Minibinder variants against a halobacterial cyclophilin TM1367-like protein

The target was the cyclophilin TM1367-like domain-containing protein from Halobacteria.

Target sequence (possibly one domain of the protein): MSDLRVTVADRDLEAEWTDDAPETRAALEAALPVAGEATRWGDELYFDLELDAPLENAREAVPEGAIAYWPAGGKLCLFWGPTPASEDGEPRAAAPVTVVGRVTDTEPLDELDGEARVRLENDRQ

Starting binder sequence: FPLIEFDGLSEEELEEAEAEYFALAKKGVPIHLKIFLGIELSEEEKEIKDLANRSFENLRAFKKRNQ

The predicted pose of the binder on its target:
Amino acid sequence: MSDLRVTVADRDLEAEWTDDAPETRAALEAALPVAGEATRWGDELYFDLELDAPLENAREAVPEGAIAYWPAGGKLCLFWGPTPASEDGEPRAAAPVTVVGRVTDTEPLDELDGEARVRLENDRQ
Amino acid sequence: FPLIEFDGLSEEELEEAEAEYFALAKKGVPIHLKIFLGIELSEEEKEIKDLANRSFENLRAFKKRNQ
Repeated sequence: MSDLRVTVADRDLEAEWTDDAPETRAALEAALPVAGEATRWGDELYFDLELDAPLENAREAVPEGAIAYWPAGGKLCLFWGPTPASEDGEPRAAAPVTVVGRVTDTEPLDELDGEARVRLENDRQ
Repeated sequence: FPLIEFDGLSEEELEEAEAEYFALAKKGVPIHLKIFLGIELSEEEKEIKDLANRSFENLRAFKKRNQ
């Protein structure tokens, strides 16, 4: 059972909310479904999304599959591998971000080439 | 900074190339944040960003081939 469906190009992925970011989760959940043409930065995709949310337990090093929000720039981010910010091959944002969710299996993204459209929606119908 | 390549290097050369890469990345990450904030880049910053991103992709590809 997943909380979220994340679609990246033609790939459907399952994701779960975290417990660490209640205000960001509430804002994002209320805005669903959301989508955008995402920009690629290493094994990160991000697109513009305005949420009324603070940084919450923010960190640079994020888990594989992290769904994160950066309030200062209004960016929703998805990480699944190294970025140019990485120090030891770990998923890493350019600045501290709020991790609000996590894709449970990122293997379908390993072969993704370039930029993609990303969509997030509730998966509890 | 030059575009950093990793294929065909001795072990000593690889250590030097990785050190050069991390120095370049340290400059490139703050520049990426300026893009996130919508701040206009200078020509030098555009060049550093491009080289850092391309060097990152070279390193990632090299590590995949040598895992």

All structures and outcomes described here were predicted by a structural model and have not been checked by experiment.

The first variant changed L to N at position 37, in the binder's first helix, where the leucine lay against target W70 and A72. It ranked about the same as the starting design, which remained the running best. N37 only grazed target W70, A72 and G73, and the neighbouring binder F36 lost its backbone hydrogen bond to target K75. The leucine's hydrophobic contact therefore seemed to contribute little.

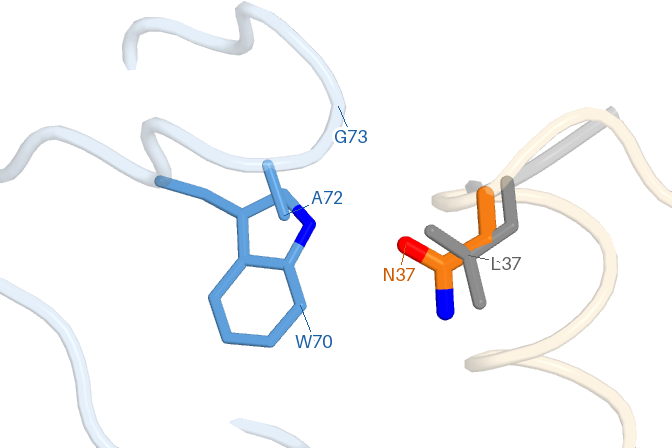
L to N at position 37 beside target W70, A72 and G73, with the old side chain gray, the new one orange and target residues blue. Only one of the repeated predictions is pictured each time, with dashes for its possible hydrogen bonds; the description keeps to bonds found in a majority of the models.

Two first-helix mutations came next, V to F at position 29 and F to L at position 36. V29 had sat against target W41, A85 and A94, and F36 against target Y46, W70 and K75. The pair ranked worse, and the model could not place the binder reliably. Crowding at 29 or lost surface at 36 might have been responsible.

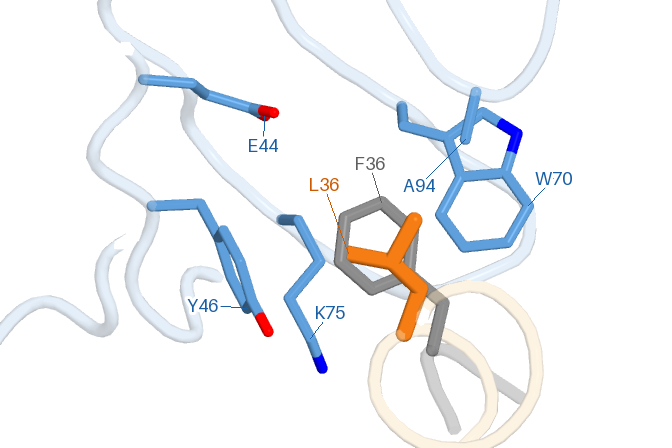
F to L at position 36, with target Y46, W70 and K75.

Another variant combined F to N at position 22 with L to M at position 33. In the first helix, F22 only brushed target S86 and E87, whereas L33 rested on target W70, A94 and A95. Predicted binding was essentially unchanged, and neither mutation was kept. N22 made no lasting contact, while M33 met the same residues as the leucine, as might be expected of a similarly sized hydrophobic side chain.

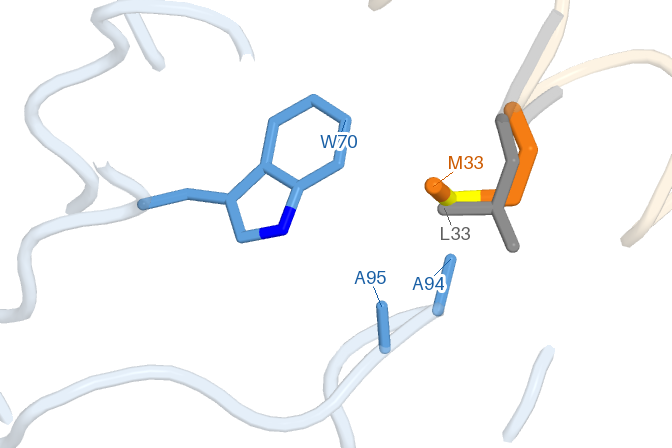
L to M at position 33, with target W70, A94 and A95.

The mutation V to S at position 29 was tried alone, replacing the valine that touched target W41, A85 and A94. It was expected to reduce affinity sharply. No dependable bound structure emerged, but a small polar serine probably made a poor substitute for a branched hydrocarbon on this patch of tryptophan and alanines.

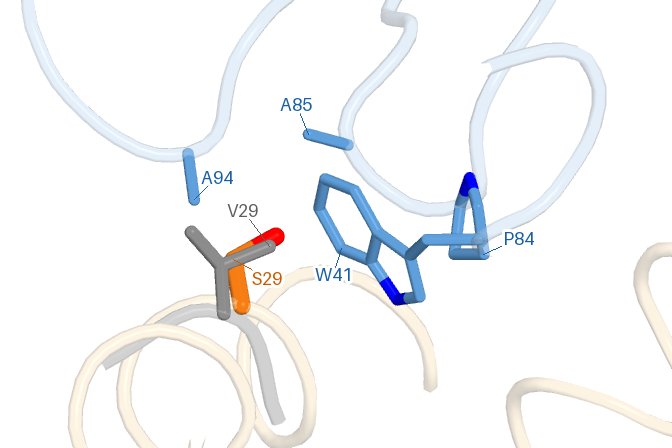
V to S at position 29, with target W41, A85 and A94.

V to W at position 29 was then paired with H to F at position 32. Both original residues touched target W41, and H32, a helical turn along from the valine, also hydrogen-bonded to it and lay against target Y46. By the model, this variant was far less likely to bind. Its placement was uncertain. Tryptophan may have been too large for the valine's site, although the loss of the histidine could also have mattered.

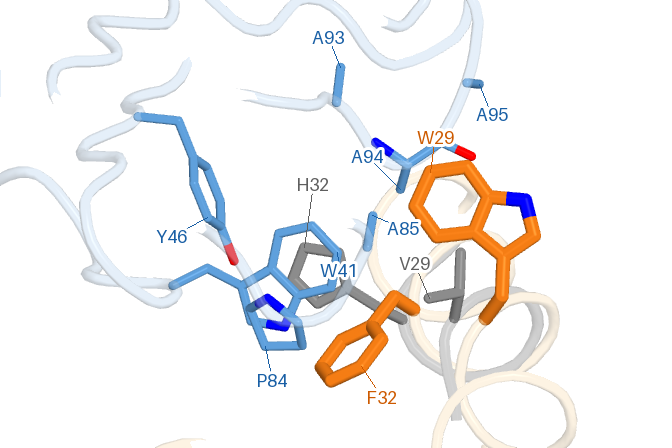
V to W at position 29 and H to F at position 32, laid onto the earlier design's pose near target W41, Y46 and A94.

The next variant carried F to P at position 22, F to L at position 36 and F to L at position 56. F22 skimmed target S86 and E87, F36 met target Y46, W70 and K75, and F56, in the second helix, covered target G42, P82, T83 and P84. Together the mutations were expected to hurt, and they gave no trustworthy pose. Proline could have disturbed the first helix, and each leucine offered less surface than the ring it replaced.

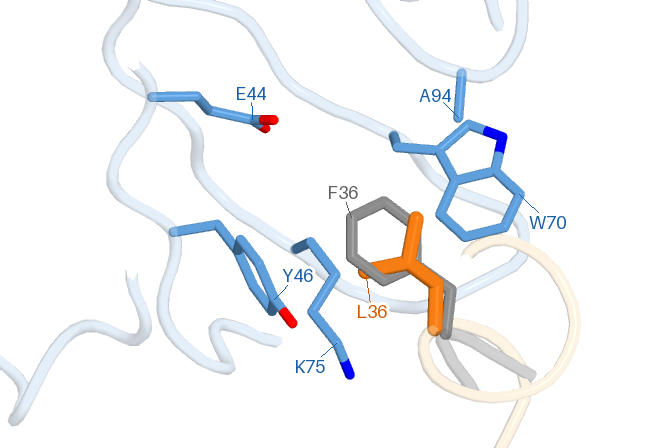
F to L at position 36, among target E44, Y46, W70 and K75.

F to P at position 22 was also tried with R to K at position 60. F22 lay at the margin of the interface, while R60, in the second helix, formed a salt bridge with target D43 near the like charge of target R40. This variant ranked worse. Its contacts could not be assigned with confidence. Since lysine preserved the charge, a proline within the helix was the more plausible cause, though neither mutation was tested alone.

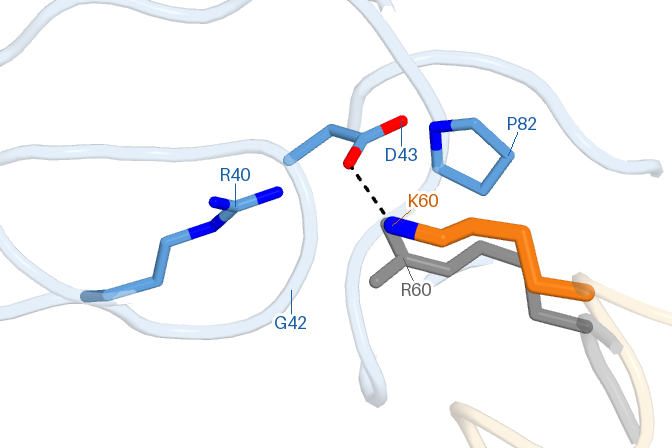
R to K at position 60, with target R40 and D43.

One mutation in each helix followed, L to R at position 33 and N to M at position 53. L33 had contacted target W70, A94 and A95, and N53 had hydrogen-bonded to target W41. The pair was expected to enhance affinity greatly, and this variant became the running best. R33 lay along target A94 and A95 and hydrogen-bonded to the A94 backbone, while M53 settled against target W41 and P84. Methionine plausibly suited those two rings better than a polar amide did, but the arginine could also have supplied the gain.

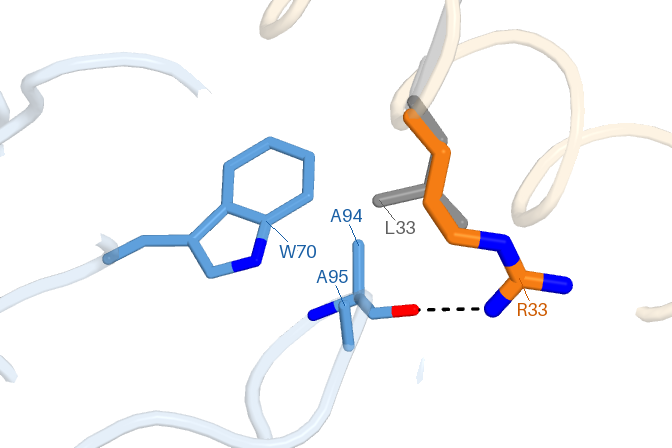
L to R at position 33, with target W70, A94 and A95.

On that background came I to V at position 35, L to Y at position 37 and F to L at position 56. I35 scarcely reached target Y46, L37 touched target W70 and A72, and F56 covered target G42 and P82 through P84. The variant ranked far worse, with no well-defined complex. Losing the ring at 56 was a likely contributor, and the bulkier tyrosine may have added to the cost.

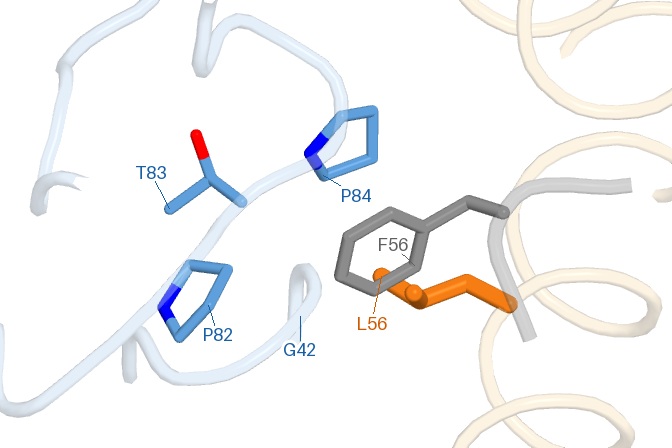
F to L at position 56, with target G42, P82, T83 and P84.

F to Q at position 36 was combined with F to L at position 56. In the running best, F36 contacted target Y46, W70, K75 and C77, and F56 still lay over the target loop at P82 through P84. The model judged binding much less likely and settled on no reliable arrangement. Removing an aromatic ring from each helix probably weakened both hydrophobic patches at once.

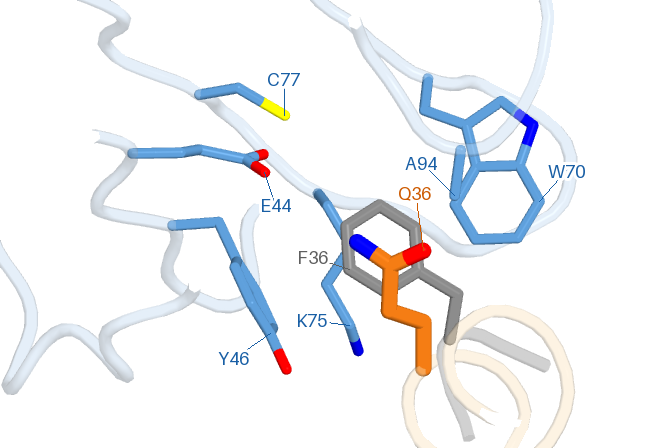
F to Q at position 36, with target Y46, W70, K75 and C77.

A single mutation, H to Y at position 32, replaced the histidine that hydrogen-bonded to target W41 and rested on W41 and Y46. It ranked better and was carried forward. Y32 lay against target W41 and P84 without that hydrogen bond. Binder F36 exchanged its packing on target K75 and C77 for W41 and A94, and binder V29 lost touch with W41. The larger ring, or the repacking around it, apparently outweighed the lost polar contact.

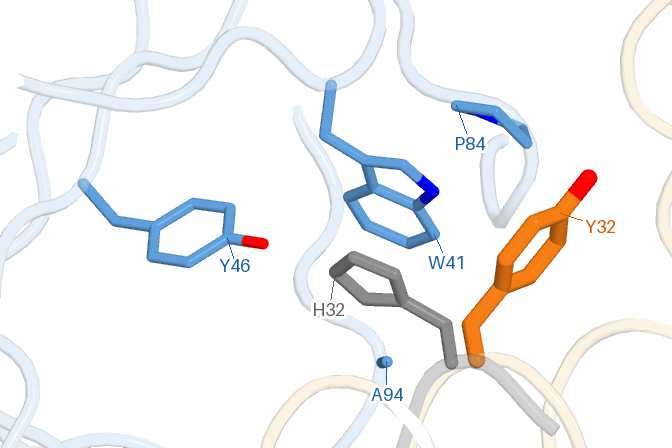
H to Y at position 32, with target W41, Y46 and P84.

The following variant introduced R to D at position 33 and F to D at position 56. R33 had leaned on target A94 and hydrogen-bonded to its backbone, and F56 had covered target G42 and P82 through P84. A large loss of affinity was predicted, and the binder had no dependable placement. Short, charged aspartates are costly to remove from water and were probably ill suited to these largely nonpolar sites.

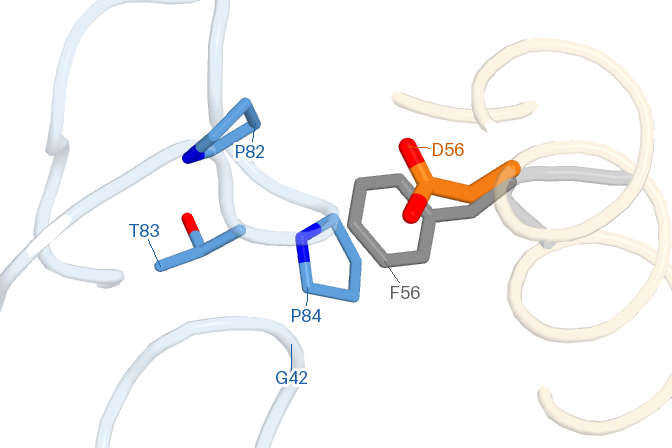
F to D at position 56, laid onto the earlier design's pose beside target G42, P82, T83 and P84.

R to I at position 33 came with A to V at position 52. The arginine had engaged target A94, whereas A52, in the second helix, had no consistent target contact. These mutations were expected to help, and both entered the running best. I33 touched target W70 and A94, while V52 still made no lasting contact. Binder Y21 gained a hydrogen bond to the target P84 backbone and binder V29 regained target W41, although binder Y32, F36 and L37 each lost some packing. Renewed hydrophobic contact with W70 may have helped, but an indirect effect of the valine could not be excluded.

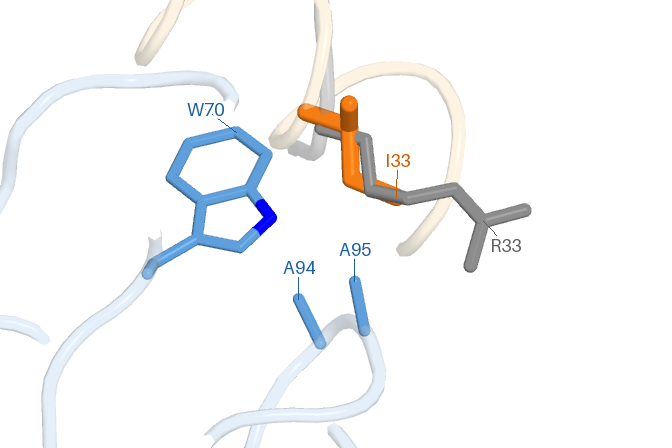
R to I at position 33, with target W70, A94 and A95.

The first helix then received F to R at position 22, K to Q at position 27 and Y to H at position 32. F22 by now rested on target E87, K27 had no regular partner, and Y32 lay on target W41. The result ranked worse than the running best. Neither R22 nor Q27 held a target contact, and H32 met target W41 and Y46. Binder Y21 lost its hydrogen bond, and binder V29 and F36 left W41, with F36 returning to target K75 and C77. The decline fitted the earlier advantage of tyrosine, though losing F22 might also have counted.

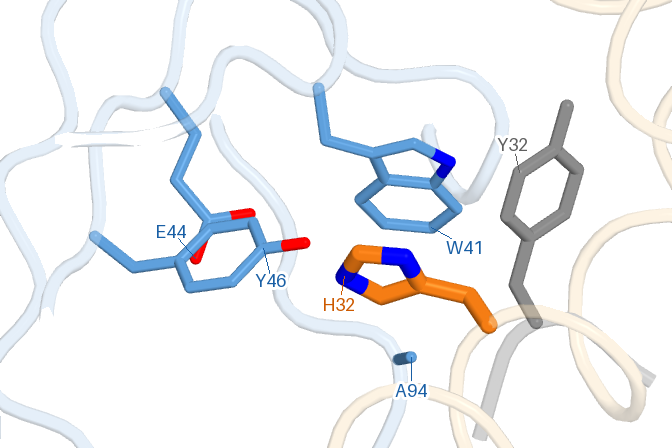
Y to H at position 32, with target W41, E44 and Y46.

Y to H at position 32 appeared again, this time with F to M at position 36 and R to K at position 60. Y32 had touched target W41, F36 had touched target W41, Y46 and W70, and R60 had paired with target D43. By the model, the variant was more likely to bind, and it became the running best. H32 met target W41 and Y46, M36 lay on target Y46 and W70 with a backbone hydrogen bond to K75, and K60 kept the salt bridge. Binder V52 and M53 gained contact with target P84 and W41, respectively. The preferred residue at 32 thus seemed to depend on its neighbours, perhaps because flexible methionine fitted beside histidine, but no single mutation could be credited.

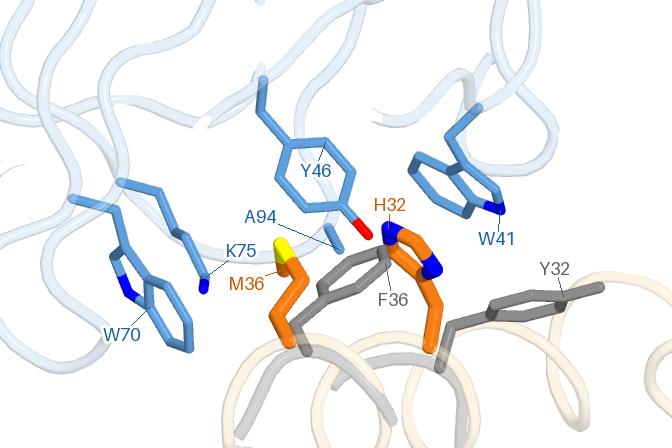
F to M at position 36 and Y to H at position 32, with target W41, Y46, W70 and K75.

A further variant made the mutations M to L at position 36, F to L at position 56 and K to W at position 60. The old residues had engaged, in turn, target Y46 and W70, target G42 and P82 through P84, and target D43. The set was expected to hurt severely. L36 retained the methionine's contacts, but L56 reached only target T83 and P84. W60 lay on target P82 and G89 in place of the salt bridge, and binder K64 lost its own bridge to target E111. Reduced coverage at 56 and the lost charge pairs were the likeliest causes.

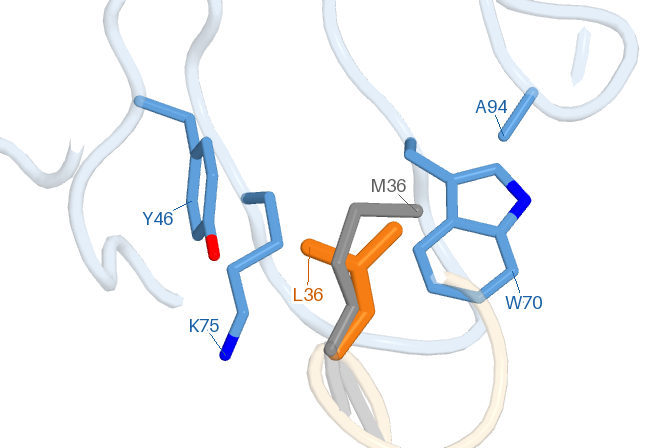
M to L at position 36, with target Y46, W70 and K75.

H to F at position 32 was tested with K to Y at position 64. H32 had contacted target W41 and Y46, and K64, in the second helix, had formed a salt bridge with target E111. This variant ranked worse. F32 kept only W41, Y64 lay against target P82 and G89 and hydrogen-bonded to the G89 backbone, and binder V52 and M53 lost their respective contacts with target P84 and W41. The new contacts apparently did not make up for the lost salt bridge and packing.

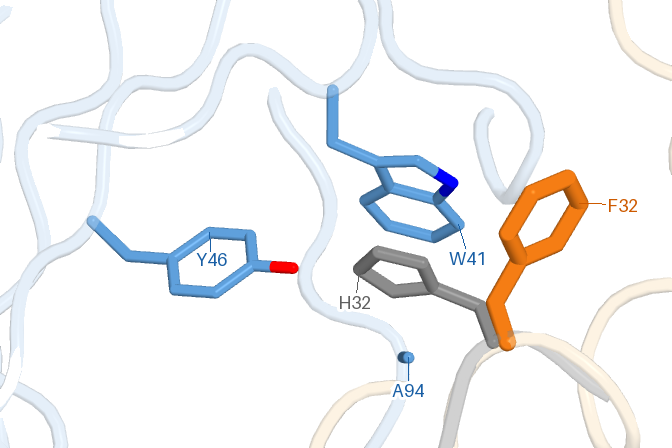
H to F at position 32, with target W41, Y46 and A94.

I to V at position 35 was paired with L to N at position 37, where I35 had grazed target Y46 and L37 had rested on target W70. The ranking hardly moved, and the running best was retained. V35 and N37 kept those same contacts, suggesting that both positions were tolerant of modest changes.

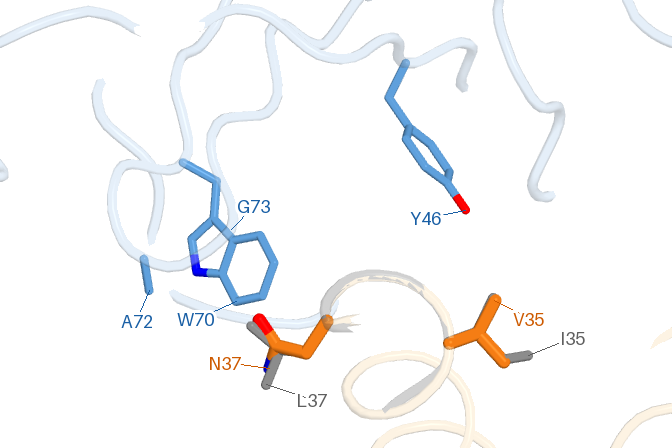
L to N at position 37 and I to V at position 35, with target Y46, W70, A72 and G73.

The best design overall ranked far better than the start. It carried L to I at position 33, F to M at position 36, A to V at position 52, N to M at position 53 and R to K at position 60, with the original histidine restored at 32.

Final binder sequence: FPLIEFDGLSEEELEEAEAEYFALAKKGVPIHIKIMLGIELSEEEKEIKDLVMRSFENLKAFKKRNQ

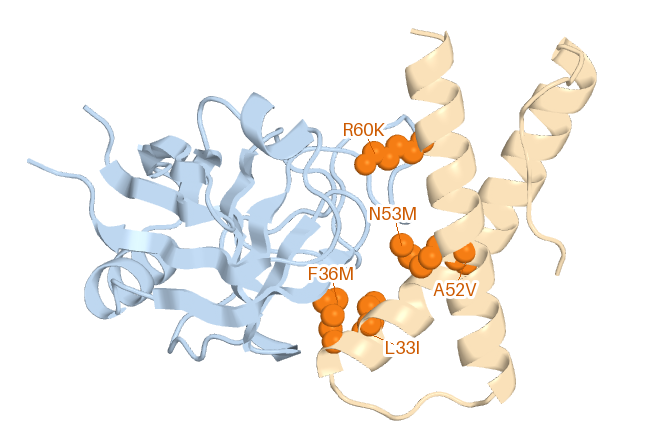
The whole final complex, with the target pale blue, the binder pale orange and side chains that differ from the start as orange spheres.

The predictions favored a binder that covered target W41, Y46, W70 and A94 with its first helix and the target loop at P82 through P84 with its second. In the first helix, that meant a compact hydrophobic valine at 29, isoleucine at 33, and histidine at 32 with methionine at 36, although tyrosine did better at 32 when 36 was phenylalanine. In the second, it meant nonpolar residues at 52 and 53, phenylalanine at 56, and positive charges at 60 and 64 facing target D43 and E111. Binder positions 35 and 37 allowed some latitude. The model clearly disfavored serine at 29. On the evidence of combined mutations only, it also disfavored large aromatics at 29, phenylalanine at 32, proline at 22, aspartate at 33, leucine or glutamine at 36, leucine or aspartate at 56, and aromatic residues in place of the salt-bridging lysines.